# Tuning a minibinder against a DUF2202 domain-containing protein

A tryptophan on a loop is the most distinctive residue of this binding site, which also takes in a helix bearing both acidic and nonpolar side chains. The target is a DUF2202 domain-containing protein from Pseudomonadota, and its partner is a helical minibinder of 91 residues.

Target sequence: MPNINLEAVLLEALDDERKAEATYGAVIEKFGEVRPFINIIEAERRHSAAIERQMTRLGFAIPANQWQGKGMAPATLAEACRMAIEAEVENIALYDRLLPAIADASVRHVLQNLQDASRDNHLPAFRRCLERENGGGGSGGARDGQGSQGRHGRGRGPRGGCST

Starting binder sequence: DERRAQVIFLLYVLFRIAARSNGINAIRKLSKKQQVDFLVKAAKKTYGLESLGITEKELRDAARIAVKVAKKTGFRRLTGKEFAKALKESQ

Predicted complex (target, then binder):
Amino acid sequence: MPNINLEAVLLEALDDERKAEATYGAVIEKFGEVRPFINIIEAERRHSAAIERQMTRLGFAIPANQWQGKGMAPATLAEACRMAIEAEVENIALYDRLLPAIADASVRHVLQNLQDASRDNHLPAFRRCLERENGGGGSGGARDGQGSQGRHGRGRGPRGGCST
Amino acid sequence: DERRAQVIFLLYVLFRIAARSNGINAIRKLSKKQQVDFLVKAAKKTYGLESLGITEKELRDAARIAVKVAKKTGFRRLTGKEFAKALKESQ
């Protein structure tokens, strides 16, 4: 009984992380290696792996990744940032509702870490990305078209890359 | 009975996941029979009847209910508590 509900929670969480990874991969393919997408895609991979380890520990079958080859980037980086912000806000709110009902301490810890990453790292980074895209046509991401601000190797500075 | 309700919840989640990756609008255009067949096939491929502890008929009956709930909720993601309420309202 609790195992079936826990399996359902983990399946949904895994699918969300897999969708995010596919989507951000498509954004990177379309727009280049822009921040925060290049950093956050790695976080999504780590989150998927953490969920899979819980499913393996609990004896749940891990489904094939249905999102492979299916990631879709929107028309603009601004739209990609808005979409990502909406997803992070929704996940934060969802985990507020889910976490109190999870009795398994290890699963609760993993999902708490996912919520913390969304709240403290991903959401602020995507908001900065959206603000940058809306601020008058400056290029976003790690490969700022204005150059790395000279020869010091800090084009956009740590802000663009530290959100993961 | 409680196990049955939880199997229906797992099928609801599986249906939602499959619909999202195939395009929810495309899945909505299928007939109810086609949606149930799609879900039964996915569940058998993913779990098998023995893993779920149910017969083929029980799986198909559970899938009909999961499809009905999904249509009513608009394929919304639900917690287990929210699903239990939606299931009760669908019976």

All structures and binding effects described here are predicted by computation, and none has been measured. Each mutant is compared with the parent sequence, meaning the best design up to that point. Substitutions are always in the binder, and target residues are marked as such.

## Mutant 1

The first mutant has tryptophan in place of Arg20 and glutamine in place of Tyr47. Arg20, in helix 1, forms salt bridges with target Asp15 and Asp16, rests against target Trp67 and lies near the like charge of target Lys19. Tyr47, in helix 3, hydrogen-bonds to target Glu7.

The mutant ranks far worse, and the calculation cannot place it reliably on the target. Losing the salt bridges is a plausible cause, although either substitution could be responsible.

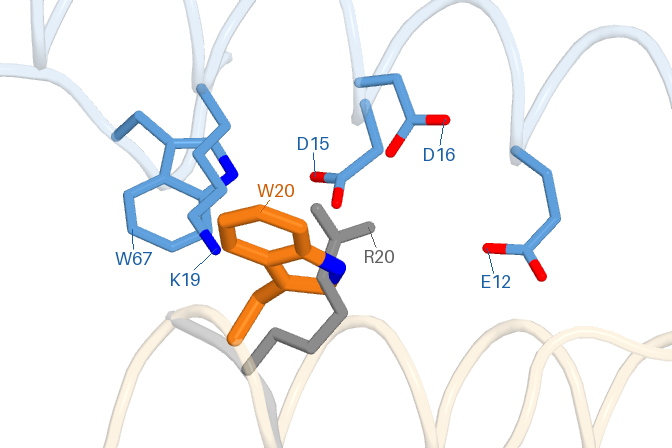
Tryptophan (orange) in place of Arg20 (gray), overlaid on the parent's pose, with target Glu12, Asp15, Asp16, Lys19 and Trp67 in blue. Throughout, dashed lines are the polar contacts of just the one model drawn; the text goes by what most predictions agree on, which may be fewer bonds.

## Mutant 2

Leucine goes in place of Arg20, the partner of the target's aspartate pair, and tyrosine in place of Thr79, a loop residue touching target Leu98.

Computed binding goes down sharply, again with no dependable model of the complex. Leucine, like tryptophan, offers no charge to the aspartates, which may be the common fault, though the bulky tyrosine could also contribute.

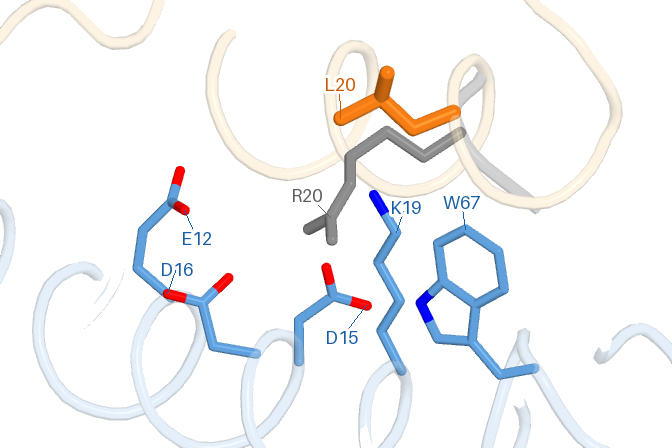
Leucine in place of Arg20, with target Asp15, Asp16 and Trp67.

## Mutant 3

This mutant carries isoleucine in place of Gln6 and leucine in place of Tyr47. Gln6, early in helix 1, touches target Met1 and Ile4, while Tyr47 has its hydrogen bond to target Glu7.

The pair is strongly disfavored by the calculation. The binder's position is too uncertain for new contacts to be read. Both substitutions remove side-chain hydrogen-bonding groups, which may matter beside the glutamate.

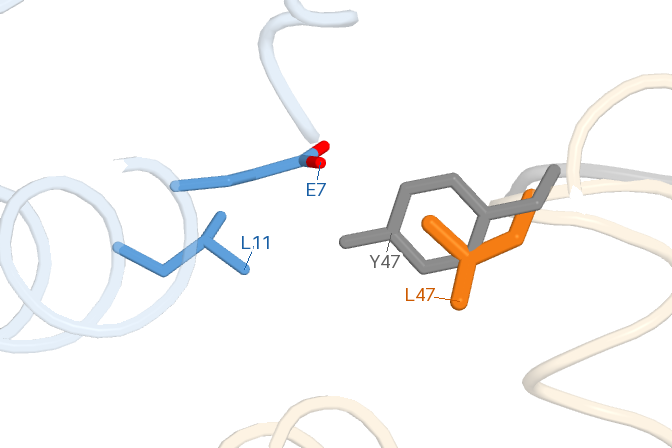
Leucine in place of Tyr47, overlaid on the parent's pose, with target Glu7 and Leu11.

## Mutant 4

Here valine stands in place of Ser21 and aspartate in place of Thr79. Ser21, in helix 1, touches target Gln66 and Trp67 and makes a backbone hydrogen bond to target Lys70. Thr79 lies against target Leu98.

This mutant ranks better and becomes the parent sequence, with both substitutions carried forward. Val21 nestles against target Gln66, Trp67 and Lys70 without the hydrogen bond, Asp79 has no lasting contact, and binder Phe9 now reaches target Ile4. Valine's nonpolar surface probably suits the tryptophan ring, but its effect is not separated from the aspartate's.

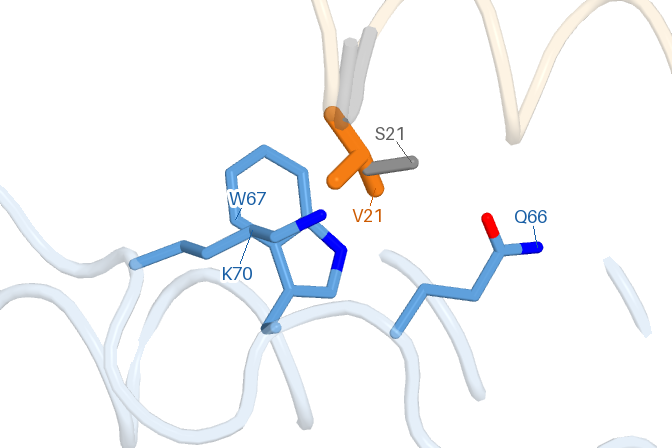
Valine in place of Ser21, with target Gln66, Trp67 and Lys70.

## Mutant 5

Tryptophan in place of Gln6 is combined with methionine in place of Arg20. In the new parent, Gln6 touches target Ile4, and Arg20 still engages target Asp15, Asp16 and Trp67.

The combination is predicted to destabilize the complex greatly. Met20 keeps the contact with target Trp67 but forms no salt bridges, and Trp6 lies against target Asn5 and Glu7. A new salt bridge from binder Asp79 to target Arg97 does not rescue the design. Nonpolar contact alone seems insufficient at position 20, although Trp6 may share the blame.

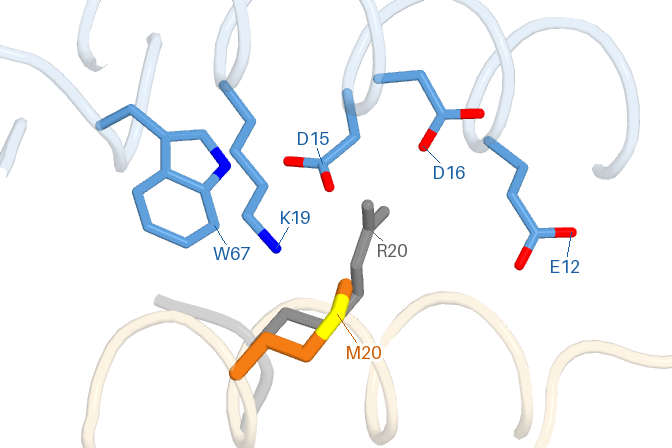
Methionine in place of Arg20, with target Asp15, Asp16 and Trp67.

## Mutant 6

The substitutions are methionine in place of Gln6, beside target Ile4, and histidine in place of Arg77. This loop arginine lies against target Glu12 and Leu94 and forms a salt bridge with target Asp16.

The mutant comes out far behind in the prediction, and the binder shifts. Met6 still touches target Ile4, whereas His77 only grazes target Glu12, Arg97 and Leu98. Histidine, shorter than arginine and mostly neutral, is the likelier source of the loss.

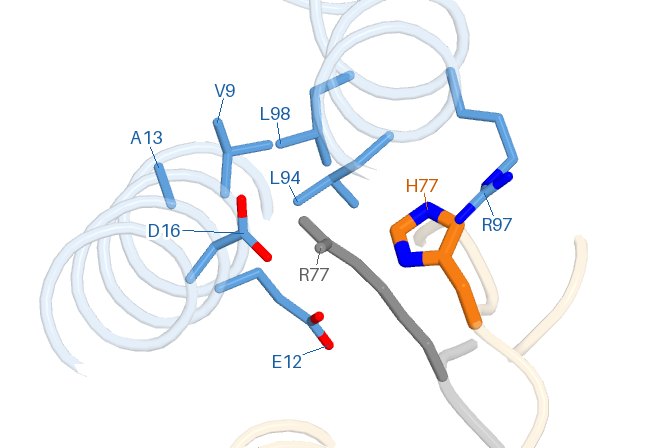
Histidine in place of Arg77, with target Glu12, Asp16, Leu94, Arg97 and Leu98.

## Mutant 7

Threonine goes in place of Val13 and serine in place of Tyr47. Val13, midway along helix 1, sits among target Ala8, Leu11 and Glu12, and Tyr47 in this parent touches target Ala61.

Computed binding is essentially unchanged, so the parent sequence stays. The binder shifts and loses contacts with target Ile4, and Thr13 no longer reaches target Leu11. Ser47 touches target Phe60, hydrogen-bonds to the backbone of target Gly59 and Ala61, and makes a backbone hydrogen bond to target Glu7. New polar contacts may offset the lost packing.

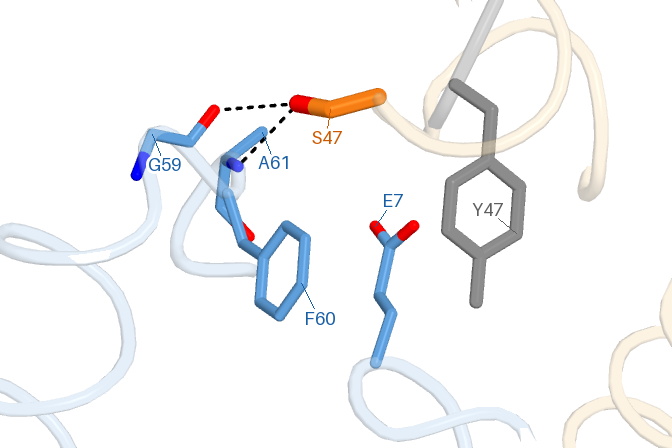
Serine in place of Tyr47, with the parent overlaid on the new pose, near target Glu7, Gly59, Phe60 and Ala61.

## Mutant 8

Neighbors in helix 1 change together, with histidine in place of Arg16 and valine in place of Ile17. Arg16 forms a salt bridge with target Glu12, and Ile17 touches target Asp15.

The calculation strongly disfavors this mutant. Val17 retains its contact, but His16 has no steady partner, and binder Phe9 and Tyr47 lose touch with target Ile4 and Ala61, respectively. The missing salt bridge is the simplest explanation, though it is not tested alone.

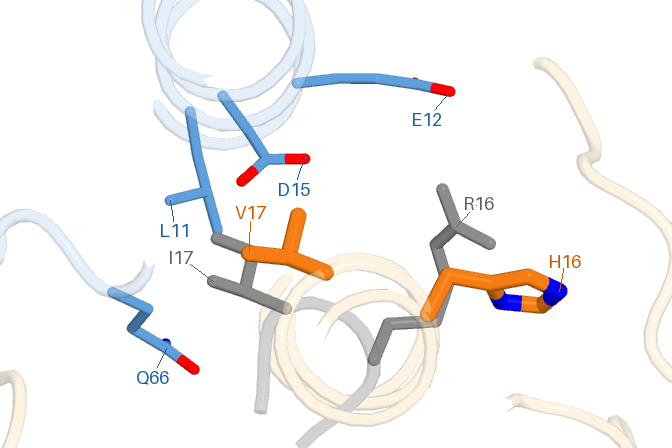
Histidine in place of Arg16 and valine in place of Ile17, with target Leu11, Glu12, Asp15 and Gln66.

## Mutant 9

This mutant has tyrosine in place of Phe9 and glutamate in place of Arg16. The Phe9 ring, on helix 1, lies over target Ile4, Asn5 and Ala8, while Arg16 pairs with target Glu12.

Computed binding goes down steeply, and no trustworthy arrangement of the complex emerges. A glutamate facing target Glu12 would probably be repelled, and the tyrosine hydroxyl may fit poorly on a largely nonpolar patch.

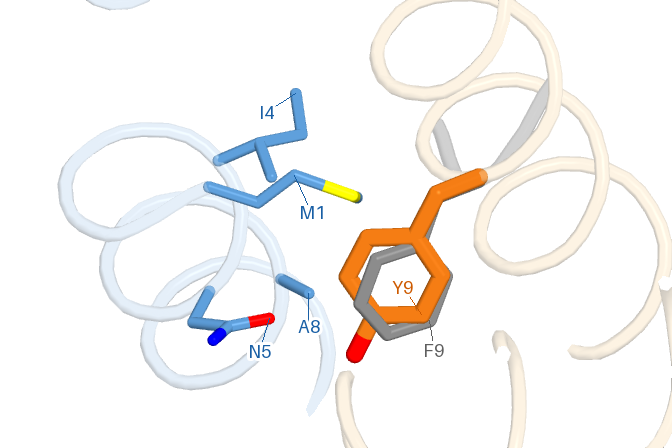
Tyrosine in place of Phe9, overlaid on the parent's pose, with target Met1, Ile4, Asn5 and Ala8.

## Mutant 10

Alanine in place of Val21 accompanies phenylalanine in place of Leu59. Val21 touches target Gln66, Trp67 and Lys70, whereas Leu59, in helix 4, has no consistent target contact.

The mutant ranks about level with the parent sequence, and neither substitution is kept. Ala21 still touches target Gln66 and Trp67, Phe59 finds no partner, and binder Arg20 adds a salt bridge to target Glu12. Position 21 appears to tolerate a smaller nonpolar side chain.

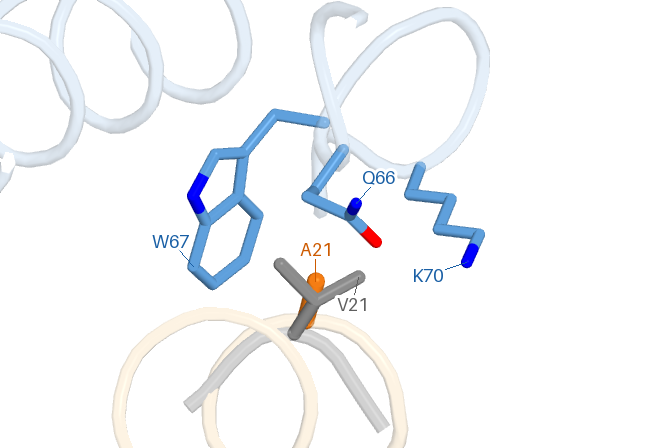
Alanine in place of Val21, with target Gln66, Trp67 and Lys70.

## Mutant 11

Lysine goes in place of Gln6, which touches target Ile4, and arginine in place of Ser51, a loop residue with no regular partner on the target.

The mutant comes out ahead in the prediction, and both substitutions enter the parent sequence. Lys6 keeps the contact with target Ile4. Arg51 hydrogen-bonds to the backbone of target Gly59 and lies against target Ala61. Its reach plausibly extends the interface, and added positive charge may suit this acidic site, but neither substitution can be credited alone.

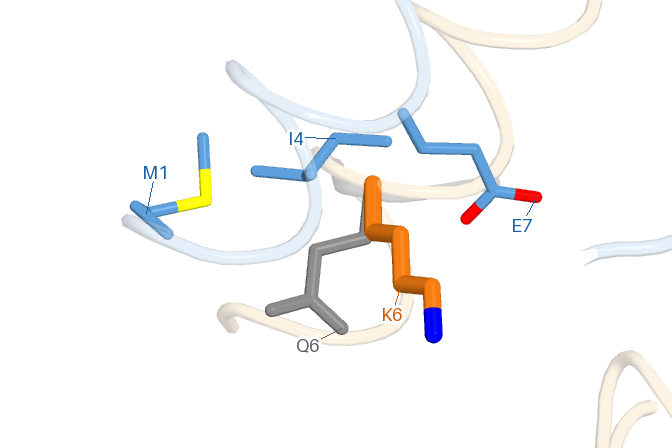
Lysine in place of Gln6, with target Met1, Ile4 and Glu7.

## Mutant 12

Here leucine stands in place of Arg16, the partner of target Glu12, and valine in place of Gly80. That glycine, in helix 5, makes a backbone hydrogen bond to target Asn5.

These substitutions are predicted to destabilize the complex severely. Leu16 makes no lasting contact, and Val80 touches target Asn5 without the hydrogen bond. Binder Arg20 also loses its salt bridge to target Asp16, suggesting that the disturbance spreads through the network of charged residues.

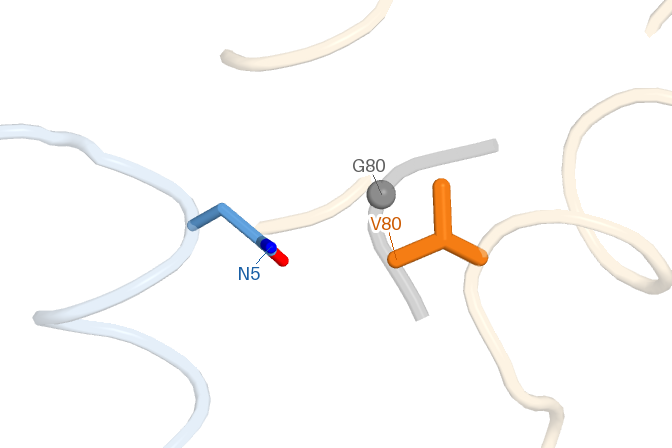
Valine in place of Gly80, with target Asn5.

## Mutant 13

Helix 1 receives lysine in place of Arg3 and histidine in place of Phe9. Arg3 has no steady contact in this parent, while Phe9 covers target Ile4 and Ala8.

The mutant ranks far worse. The binder adopts a different pose, in which His9 hydrogen-bonds to target Arg97 and Lys3 remains without a partner. A more polar ring at position 9 probably holds the nonpolar patch less well, though a role for Lys3 cannot be excluded.

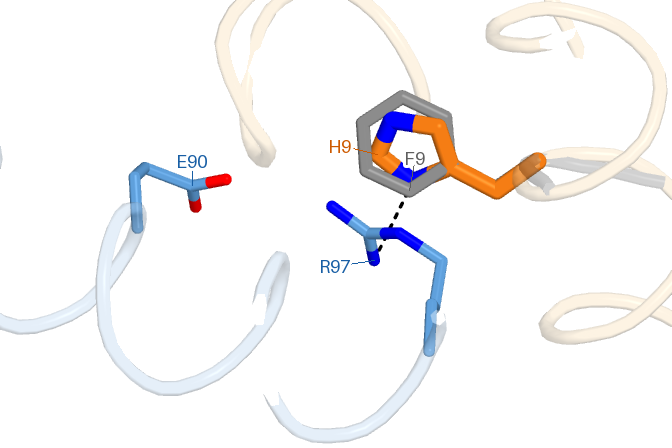
Histidine in place of Phe9, with the parent overlaid on the new pose, near target Glu90 and Arg97.

## Mutant 14

Asparagine goes in place of Ile17, which rests on target Asp15, and valine in place of Leu78, a loop residue lacking regular target contact.

Computed binding goes down by a wide margin. Asn17 still touches target Asp15 and Val78 gains no partner, but the binder shifts, and its Lys6, Phe9 and Leu10 all leave target Ile4. The original side chains may help hold the binder in position.

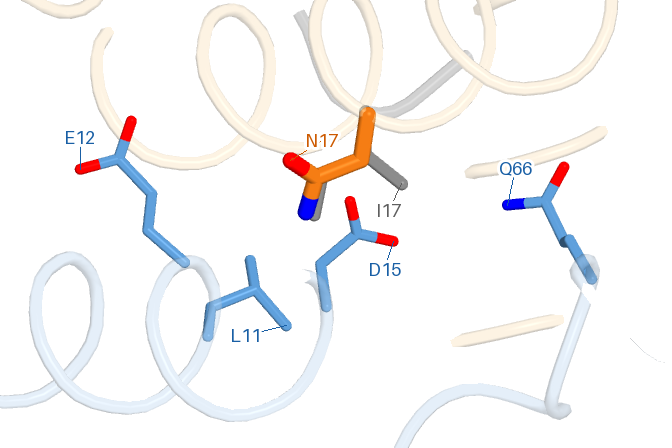
Asparagine in place of Ile17, with target Leu11, Glu12, Asp15 and Gln66.

## Mutant 15

Asparagine in place of Ile17, beside target Asp15, is now paired with serine in place of Asp1, the binder's first residue, which has no steady target contact.

This mutant ranks worse, though less severely than the previous one. Asn17 again touches target Asp15, Ser1 has no partner, and binder Leu10 loses target Ile4. Together the two mutants suggest that asparagine suits position 17 less well than isoleucine, and that Val78 may add its own cost.

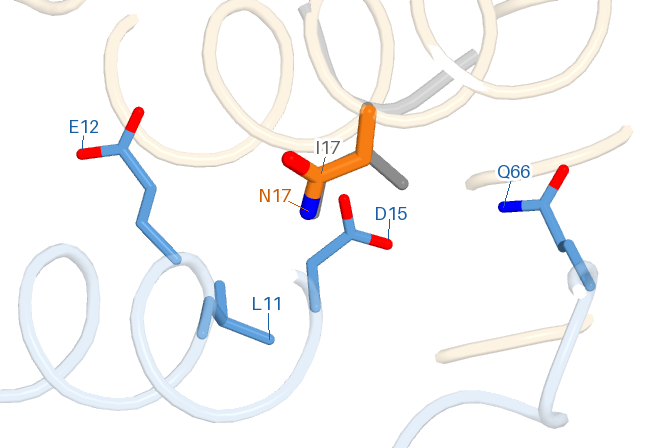
Asparagine in place of Ile17, shown beside target Leu11, Glu12, Asp15 and Gln66.

## What the target wants from a binder

The best design is mutant 11, which ranks far better than the start. It carries lysine in place of Gln6, valine in place of Ser21, arginine in place of Ser51 and aspartate in place of Thr79.

Final binder sequence: DERRAKVIFLLYVLFRIAARVNGINAIRKLSKKQQVDFLVKAAKKTYGLERLGITEKELRDAARIAVKVAKKTGFRRLDGKEFAKALKESQ

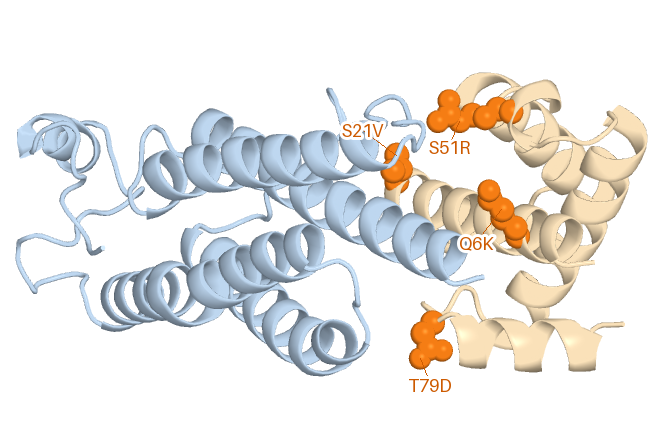
The final complex, with the target pale blue, the binder pale orange and side chains that differ from the start as orange spheres.

The predictions favor arginines at binder positions 16, 20 and 77, facing target Glu12, Asp15 and Asp16. They also favor a nonpolar face on helix 1, where Phe9, Leu10, Val13 and Ile17 follow the target helix from Ile4 to Asp15, and a small nonpolar residue at position 21 beside target Trp67. At the edges, the best design sets Lys6 against target Ile4, extends Arg51 to the backbone of target Gly59 and keeps Gly80 hydrogen-bonded to target Asn5.

Because substitutions come in pairs, preferences at single positions remain inferences. Within that limit, the predictions argue against neutral or acidic replacements for binder Arg16, Arg20 or Arg77, and against more polar side chains at binder positions 9 and 17.